Student: The target is EthD protein from Caballeronia cordobensis: MKATYVKRIGLLRRKAGMSDQEFLDHWLNVHAELGRKLPKLRRYAVNFVDRTRFPQFGWDGFSELWFDSEEDLIASYGSAEANELMADVPNFTTEIAPLVALEFPVVGI

The starting nanobody, numbered sequentially, is: QVQLVESGGGLVQAEGSLRLSCLVSGDVPGFTSIGWYRQAPGKQREFVARILIGGDIKYADSVRGRFTISKDNSKKTLYLQMGSLQPEDTAVYYCRLNALFLYWGQGTQVTVSS

Co-folded model of the target and the binder:
Amino acid sequence: MKATYVKRIGLLRRKAGMSDQEFLDHWLNVHAELGRKLPKLRRYAVNFVDRTRFPQFGWDGFSELWFDSEEDLIASYGSAEANELMADVPNFTTEIAPLVALEFPVVGI
Amino acid sequence: QVQLVESGGGLVQAEGSLRLSCLVSGDVPGFTSIGWYRQAPGKQREFVARILIGGDIKYADSVRGRFTISKDNSKKTLYLQMGSLQPEDTAVYYCRLNALFLYWGQGTQVTVSS
């Protein structure tokens, strides 16, 4: 079985004092707009965690960014666009935990 | 291409001090945090301290008040100032960089004699 995509996941913890609305507004309307500029990006999704139902998870949400290969992911995150994206992280986030995964589609695309 | 090289370990008597250094070389795409972990003989590697992307600092409870993490961006060097050392602090200390990937240094031995 071969992976079809490489996925970068960022687990986010919100900046102290931000409401759900403030956190999600910045993420969707500022941060994600920077993220859509990343070169070689195939798909991009933002996931807001229901902290009421999952209080022990400890993260407010996570991003998913798809690339054709690890080489493309690395090249994208070495770009000027990635520098701008990462520079915005402290404006709404206290902590980000990175993951890179191989995606094996089971159902769908 | 990212390399982490620790230095500054050694043998020290209880209540003594040491300063560890970690030199970071290469380009670091997607930087998120940098910090120190340690592994004592027969134990799992454990968190010591880290500096987050926004500059916030976190410490393990066992070292809070005794250890100070800092960095010098112009020298691309992370530091751990360790004070009031106890035999229980004996471990290999590792520099860890979180970026697109997780990178570890080779480690530096700290031995605290009673």

Tutor: Every structure and change in binding here is computed, and none is measured.

Student: Would you expect P29L, G54N and N98D together to help this binder engage the target?

Tutor: No, they are expected to hinder it greatly. Originally, CDR1's P29 rests on target Y77, CDR2's G54 grazes target P90, and CDR3's N98 lies against target P98. The mutant has no reliable pose, so contacts cannot identify a culprit.

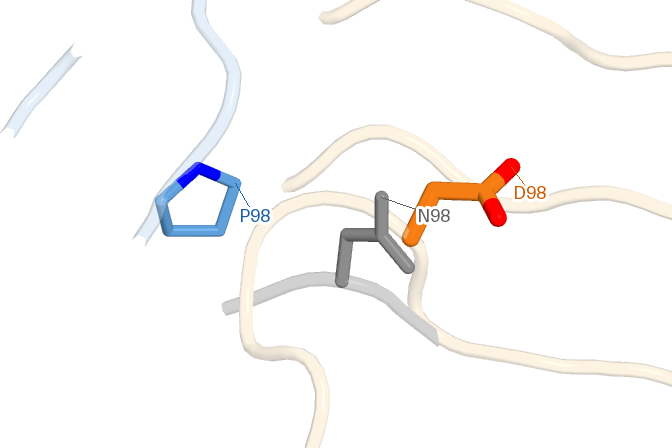
N98D beside target P98, overlaid on the parent's pose, with the old side chain gray, the new orange and target residues blue. Dashes in these pictures mark polar contacts in a single prediction; the text counts only contacts that most of the models share.

Student: What is the expected affinity change for L102K?

Tutor: A predicted decrease. This CDR3 position gains a positive charge, but both side chains only brush target P98, leaving the loss unexplained.

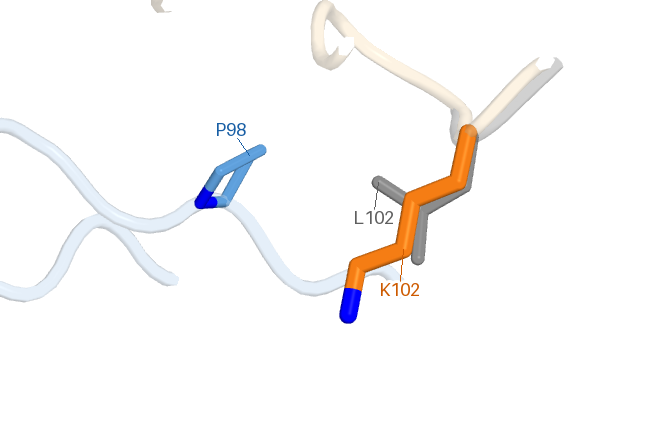
L102K near target P98.

Student: S33Q, R50K and L102E: keep or toss?

Tutor: Keep; predicted binding improves, making this the parent. In CDR1, S33 has no steady contact, whereas the longer Q33 reaches target I96 and hydrogen-bonds to its backbone. CDR2's K50 preserves the salt bridge to target E95, and E102 loses a marginal contact. Binder T32 leaves I96, while binder I53 gains packing on target T94 and E95 and a backbone hydrogen bond with T94. No single mutation can take the credit.

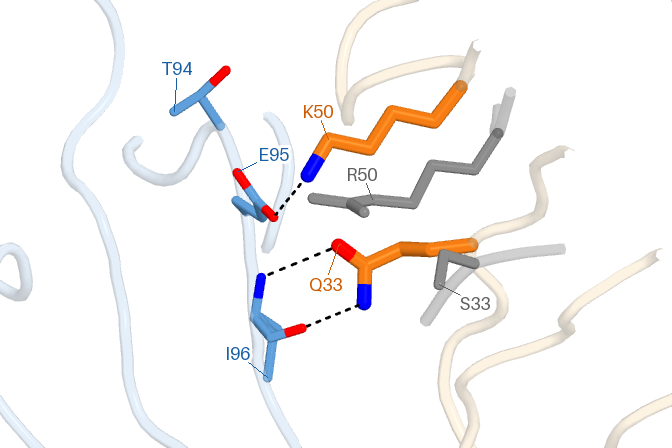
S33Q and R50K with target T94, E95 and I96.

Student: Could P29L alone boost predicted binding?

Tutor: Yes, the prediction improves, and this becomes the parent. Proline here hardly reaches target Y77, while leucine meets both Y77 and I74, probably burying more of that hydrophobic helix surface.

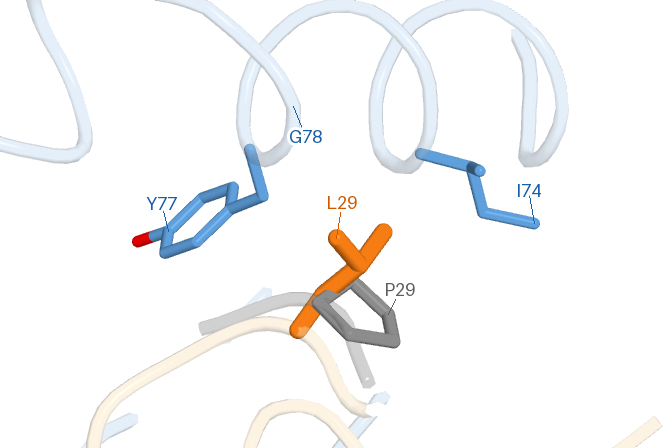
P29L with target I74, Y77 and G78.

Student: Say what I53R does to the interaction.

Tutor: It is predicted to loosen it. CDR2's isoleucine nestles against target P90 and T93 through I96. Arginine instead hydrogen-bonds to target N83 and contacts M86 and A87. The backbone bond to T94 disappears, as does the packing of binder F31 on target M86, V89 and P90. The new contacts apparently cannot repay those losses.

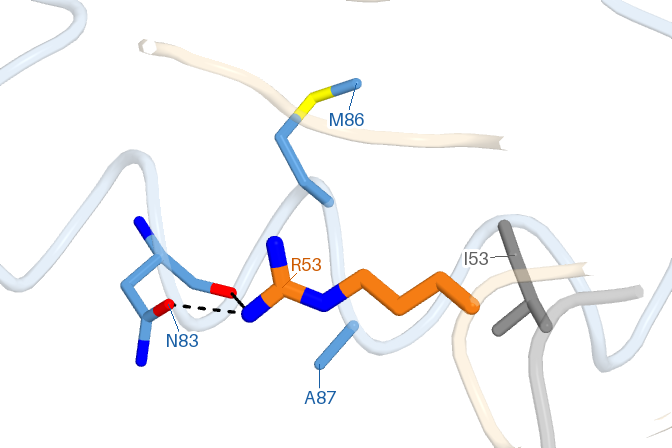
I53R with target N83, M86 and A87, the parent overlaid on the new pose.

Student: Would you expect L29I to help engagement?

Tutor: No, predicted engagement is about the same, and leucine stays. Isoleucine keeps target Y77 but loses I74, suggesting that Y77 is the more important partner.

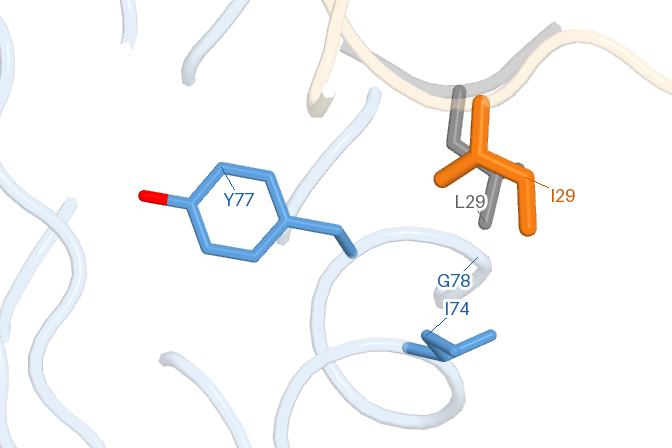
L29I with target I74, Y77 and G78.

Student: What affinity change is expected for I34M?

Tutor: A predicted increase, so M34 joins the parent. Neither residue at this CDR1 position steadily touches the target, so contacts do not explain the gain. An effect on the binder's own packing is possible.

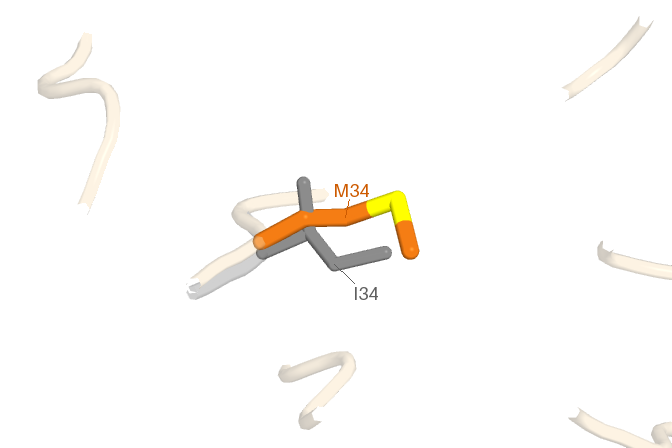
I34M, with no target residue close enough to draw.

Student: L100P: keep or toss, binding-wise?

Tutor: Toss; predicted binding worsens sharply. CDR3's leucine covers target L73, I74 and Y77, while proline retains only Y77. Binder L29 also loses its hold on that helix. Proline is probably too short and rigid to fill the space.

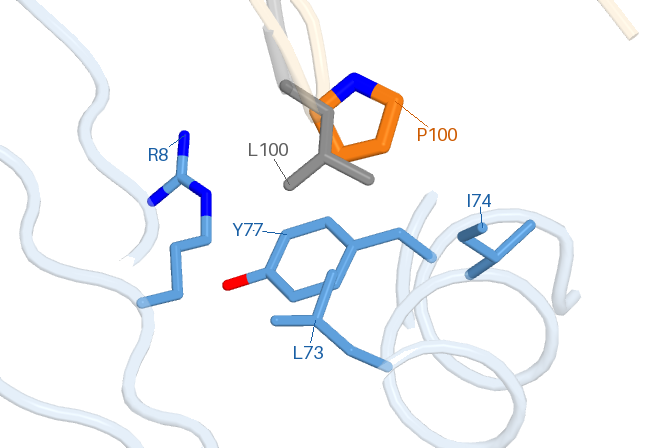
L100P with target R8, L73, I74 and Y77.

Student: Could N98Y, L100N and F101L boost affinity?

Tutor: No, they are predicted to reduce it greatly, and the pose shifts. Binder Y98 adds target R8, M86 and I96 to its P98 contact. Binder N100 trades hydrophobic packing for hydrogen bonds to target R8, Y77 and N83. CDR3's F101 lies against target E70, I74 and V100, whereas L101 meets only Y77. The new bonds seem poor compensation for the lost packing.

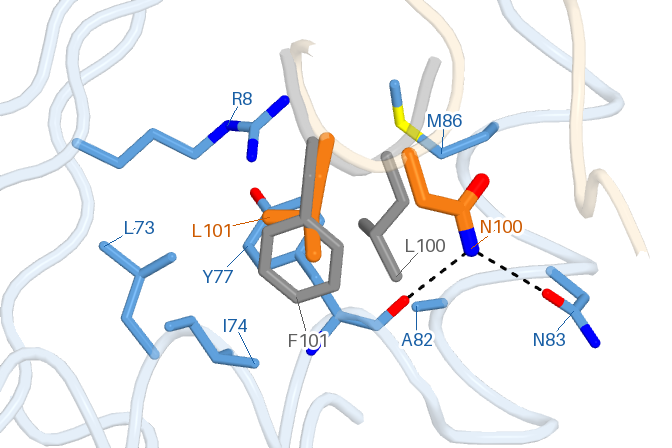
L100N and F101L with target R8, L73, I74, Y77, N83 and M86, the parent overlaid on the new pose.

Student: What do L29I, L52D and N98S do to the interaction?

Tutor: They loosen it greatly in the prediction. Binder I29 keeps only target Y77. CDR2's L52 skims target T94 and E95, while D52 skims P90. Binder S98 has only a faint hold on target P98, and binder F31 loses its patch. Since L29I alone is neutral, the other two are likelier suspects.

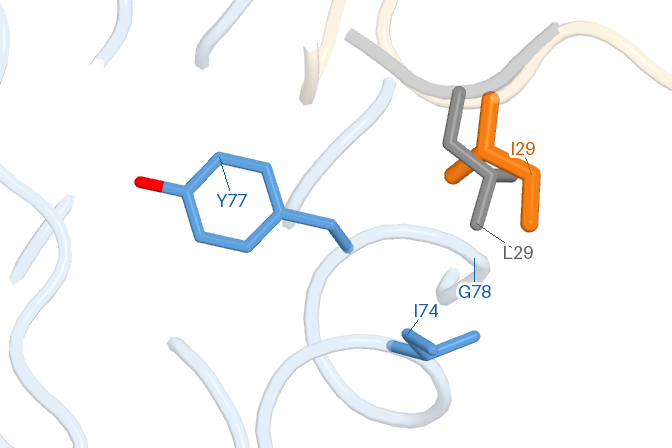
L29I with target I74, Y77 and G78.

Student: Would you expect L29F, F31Q and L100V to help?

Tutor: No, they are expected to hinder engagement severely. Binder F29 finds no steady contact. Of CDR1's contacts with target M86, V89 and P90, the polar Q31 keeps just M86, and the shorter valine at 100 keeps just target Y77. Several hydrophobic contacts erode together, so the blame cannot be divided.

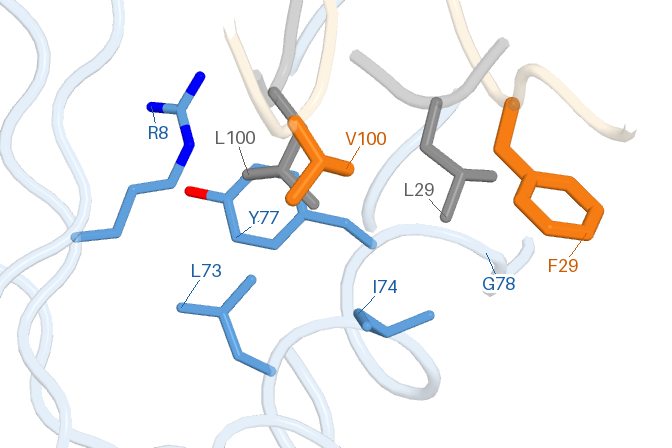
L100V and L29F with target R8, L73, I74, Y77 and G78.

Student: What is the expected affinity change for L29F, Q33S and K50R?

Tutor: A large predicted decrease. In the parent, these positions hold target I74 and Y77, I96, and E95, respectively. No dependable pose emerges to show what replaces those contacts.

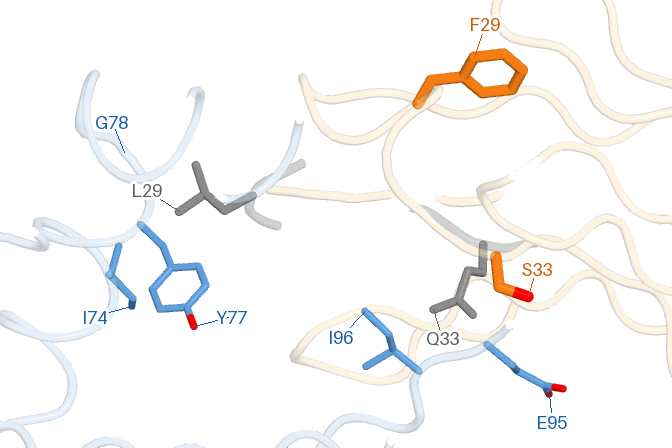
L29F and Q33S with target I74, Y77, E95 and I96, overlaid on the parent's pose.

Student: L29K, Q33S and L100V: keep or toss?

Tutor: Toss; predicted binding worsens. Lysine still lies along target I74 and Y77 and adds G78, but serine loses target I96 and valine loses I74. Binder F31 also leaves its patch. The shortened side chains may be responsible, though neither is isolated.

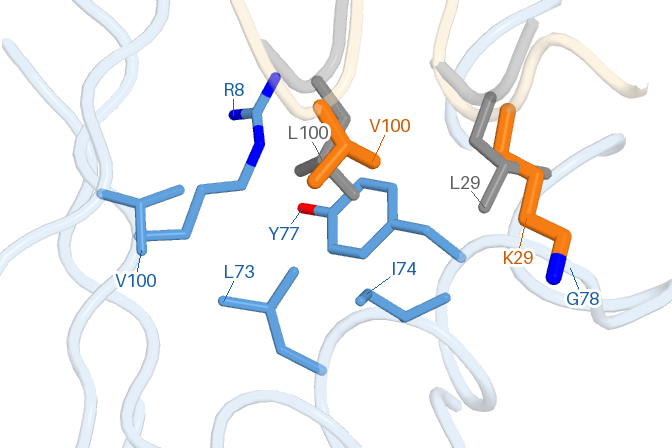
L100V and L29K with target L73, I74, Y77, G78 and V100.

Student: Could K50R alone boost predicted binding?

Tutor: No, it is predicted to reduce binding sharply. Lysine pairs with target E95 despite the like-charged target R13 nearby. Arginine keeps that salt bridge and adds hydrogen bonds to target T94, yet binder F31 loses M86, V89 and P90. The bulkier group may nudge the binder off that patch.

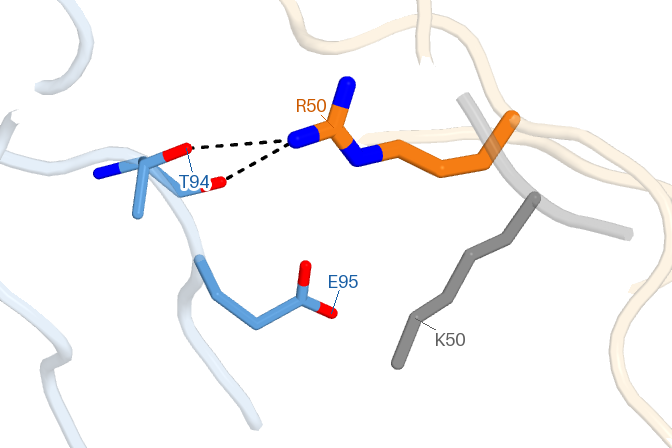
K50R with target T94 and E95.

Student: Say what N98P does to the interaction.

Tutor: It is predicted to loosen it drastically. Asparagine rests against target P98, but the mutant has no trustworthy pose. Proline lacks a backbone hydrogen-bond donor and might distort CDR3, though that is conjecture.

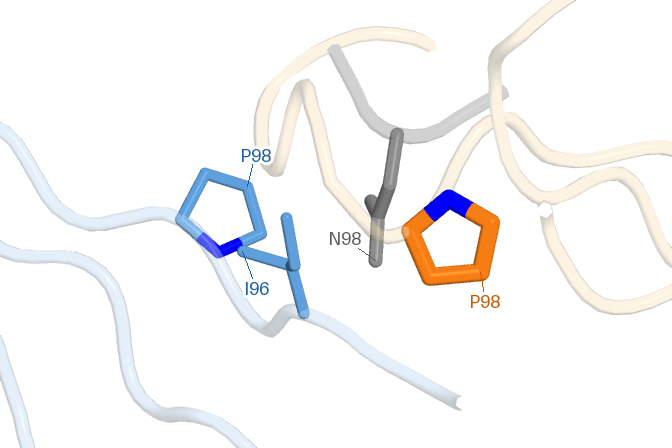
N98P with target I96 and P98, overlaid on the parent's pose.

Student: Would you expect L29P to help engagement?

Tutor: No, it is expected to hinder it. Proline gives up target I74 and scarcely meets Y77, again suggesting that this position benefits from reaching the tyrosine.

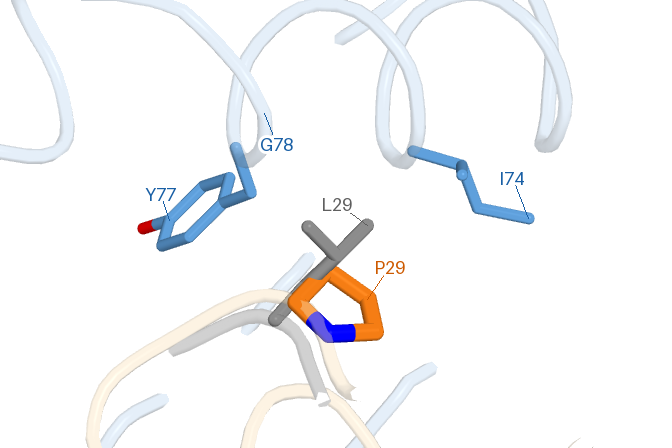
L29P with target I74, Y77 and G78.

Student: What affinity change is expected for L100S?

Tutor: A predicted decrease. Serine keeps target Y77 and its backbone hydrogen-bonds to target R8, but it loses L73 and I74. Binder L29 and Q33 lose packing too. A small polar residue seems a poor match for this greasy surface.

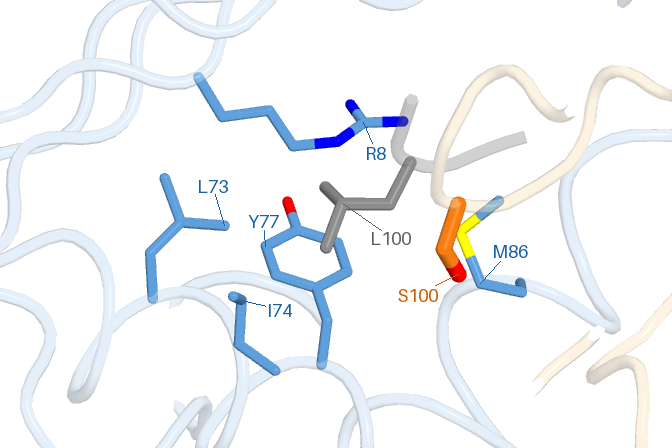
L100S with target R8, L73, I74, Y77 and M86.

Student: L52F: keep or toss?

Tutor: Toss; predicted binding worsens. Phenylalanine presses against target T94 and E95, which leucine only skims, but binder F31 loses its patch. The added bulk apparently costs a more valuable contact elsewhere.

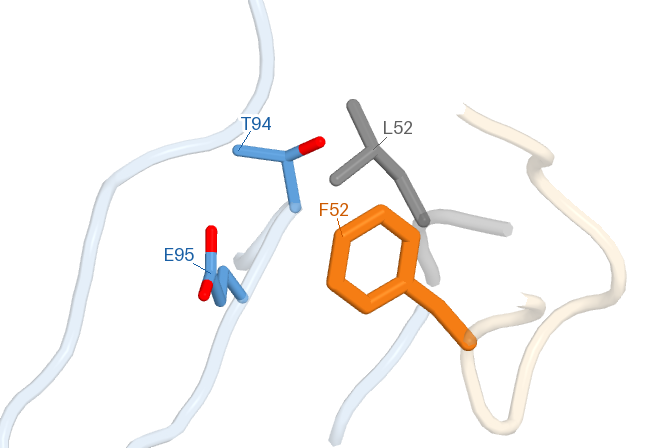
L52F with target T94 and E95.

Student: Could L29N, F31I and N98V boost affinity?

Tutor: No, they are predicted to reduce it. Binder N29 trades target I74 for G78 while keeping Y77, and binder V98 still meets target P98. Binder I31 merely grazes target M86, missing V89 and P90. Losing the aromatic ring is a plausible cause, but the mutations are not separated.

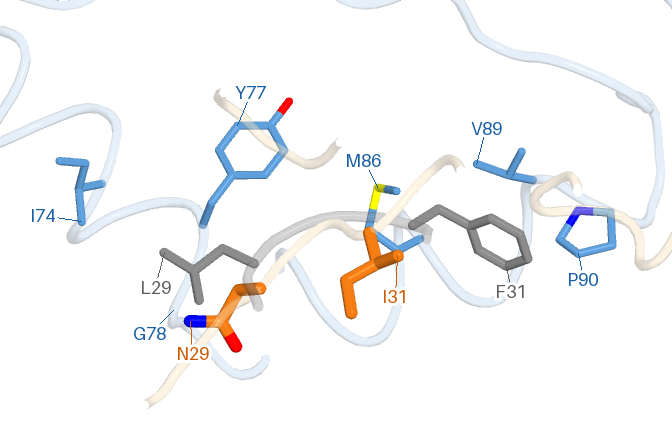
L29N and F31I with target I74, Y77, G78, M86, V89 and P90.

Student: Which design comes out best overall?

Tutor: The one carrying P29L, S33Q, I34M, R50K and L102E. It has a confidently modelled interface and is predicted to bind far better than the start: QVQLVESGGGLVQAEGSLRLSCLVSGDVLGFTQMGWYRQAPGKQREFVAKILIGGDIKYADSVRGRFTISKDNSKKTLYLQMGSLQPEDTAVYYCRLNALFEYWGQGTQVTVSS

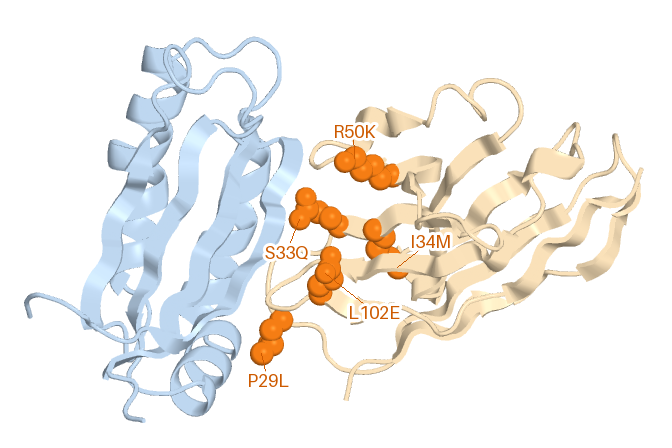
The final complex, target pale blue and binder pale orange, with side chains that differ from the start as orange spheres.

Student: What does this target want from a binder?

Tutor: The predictions favor hydrophobic cover on two helical patches. Around target L73, I74 and Y77, that means leucine or isoleucine at binder 29 and leucine at 100, with F101 alongside. Target M86, V89 and P90 take binder F31, whose contacts vanish in many poorer mutants.

Along the target's T94 to I96 strand, they favor binder I53 for packing and a backbone hydrogen bond, Q33 to reach the I96 backbone, and lysine rather than arginine at 50 to pair with E95. Binder N98 stays against target P98, and M34 helps for unclear reasons.

They disfavor proline at binder 29, 98 or 100, serine at 100, phenylalanine at 52, arginine at 53 and lysine at 102. Above all, they discourage gaining hydrogen bonds at the expense of hydrophobic packing.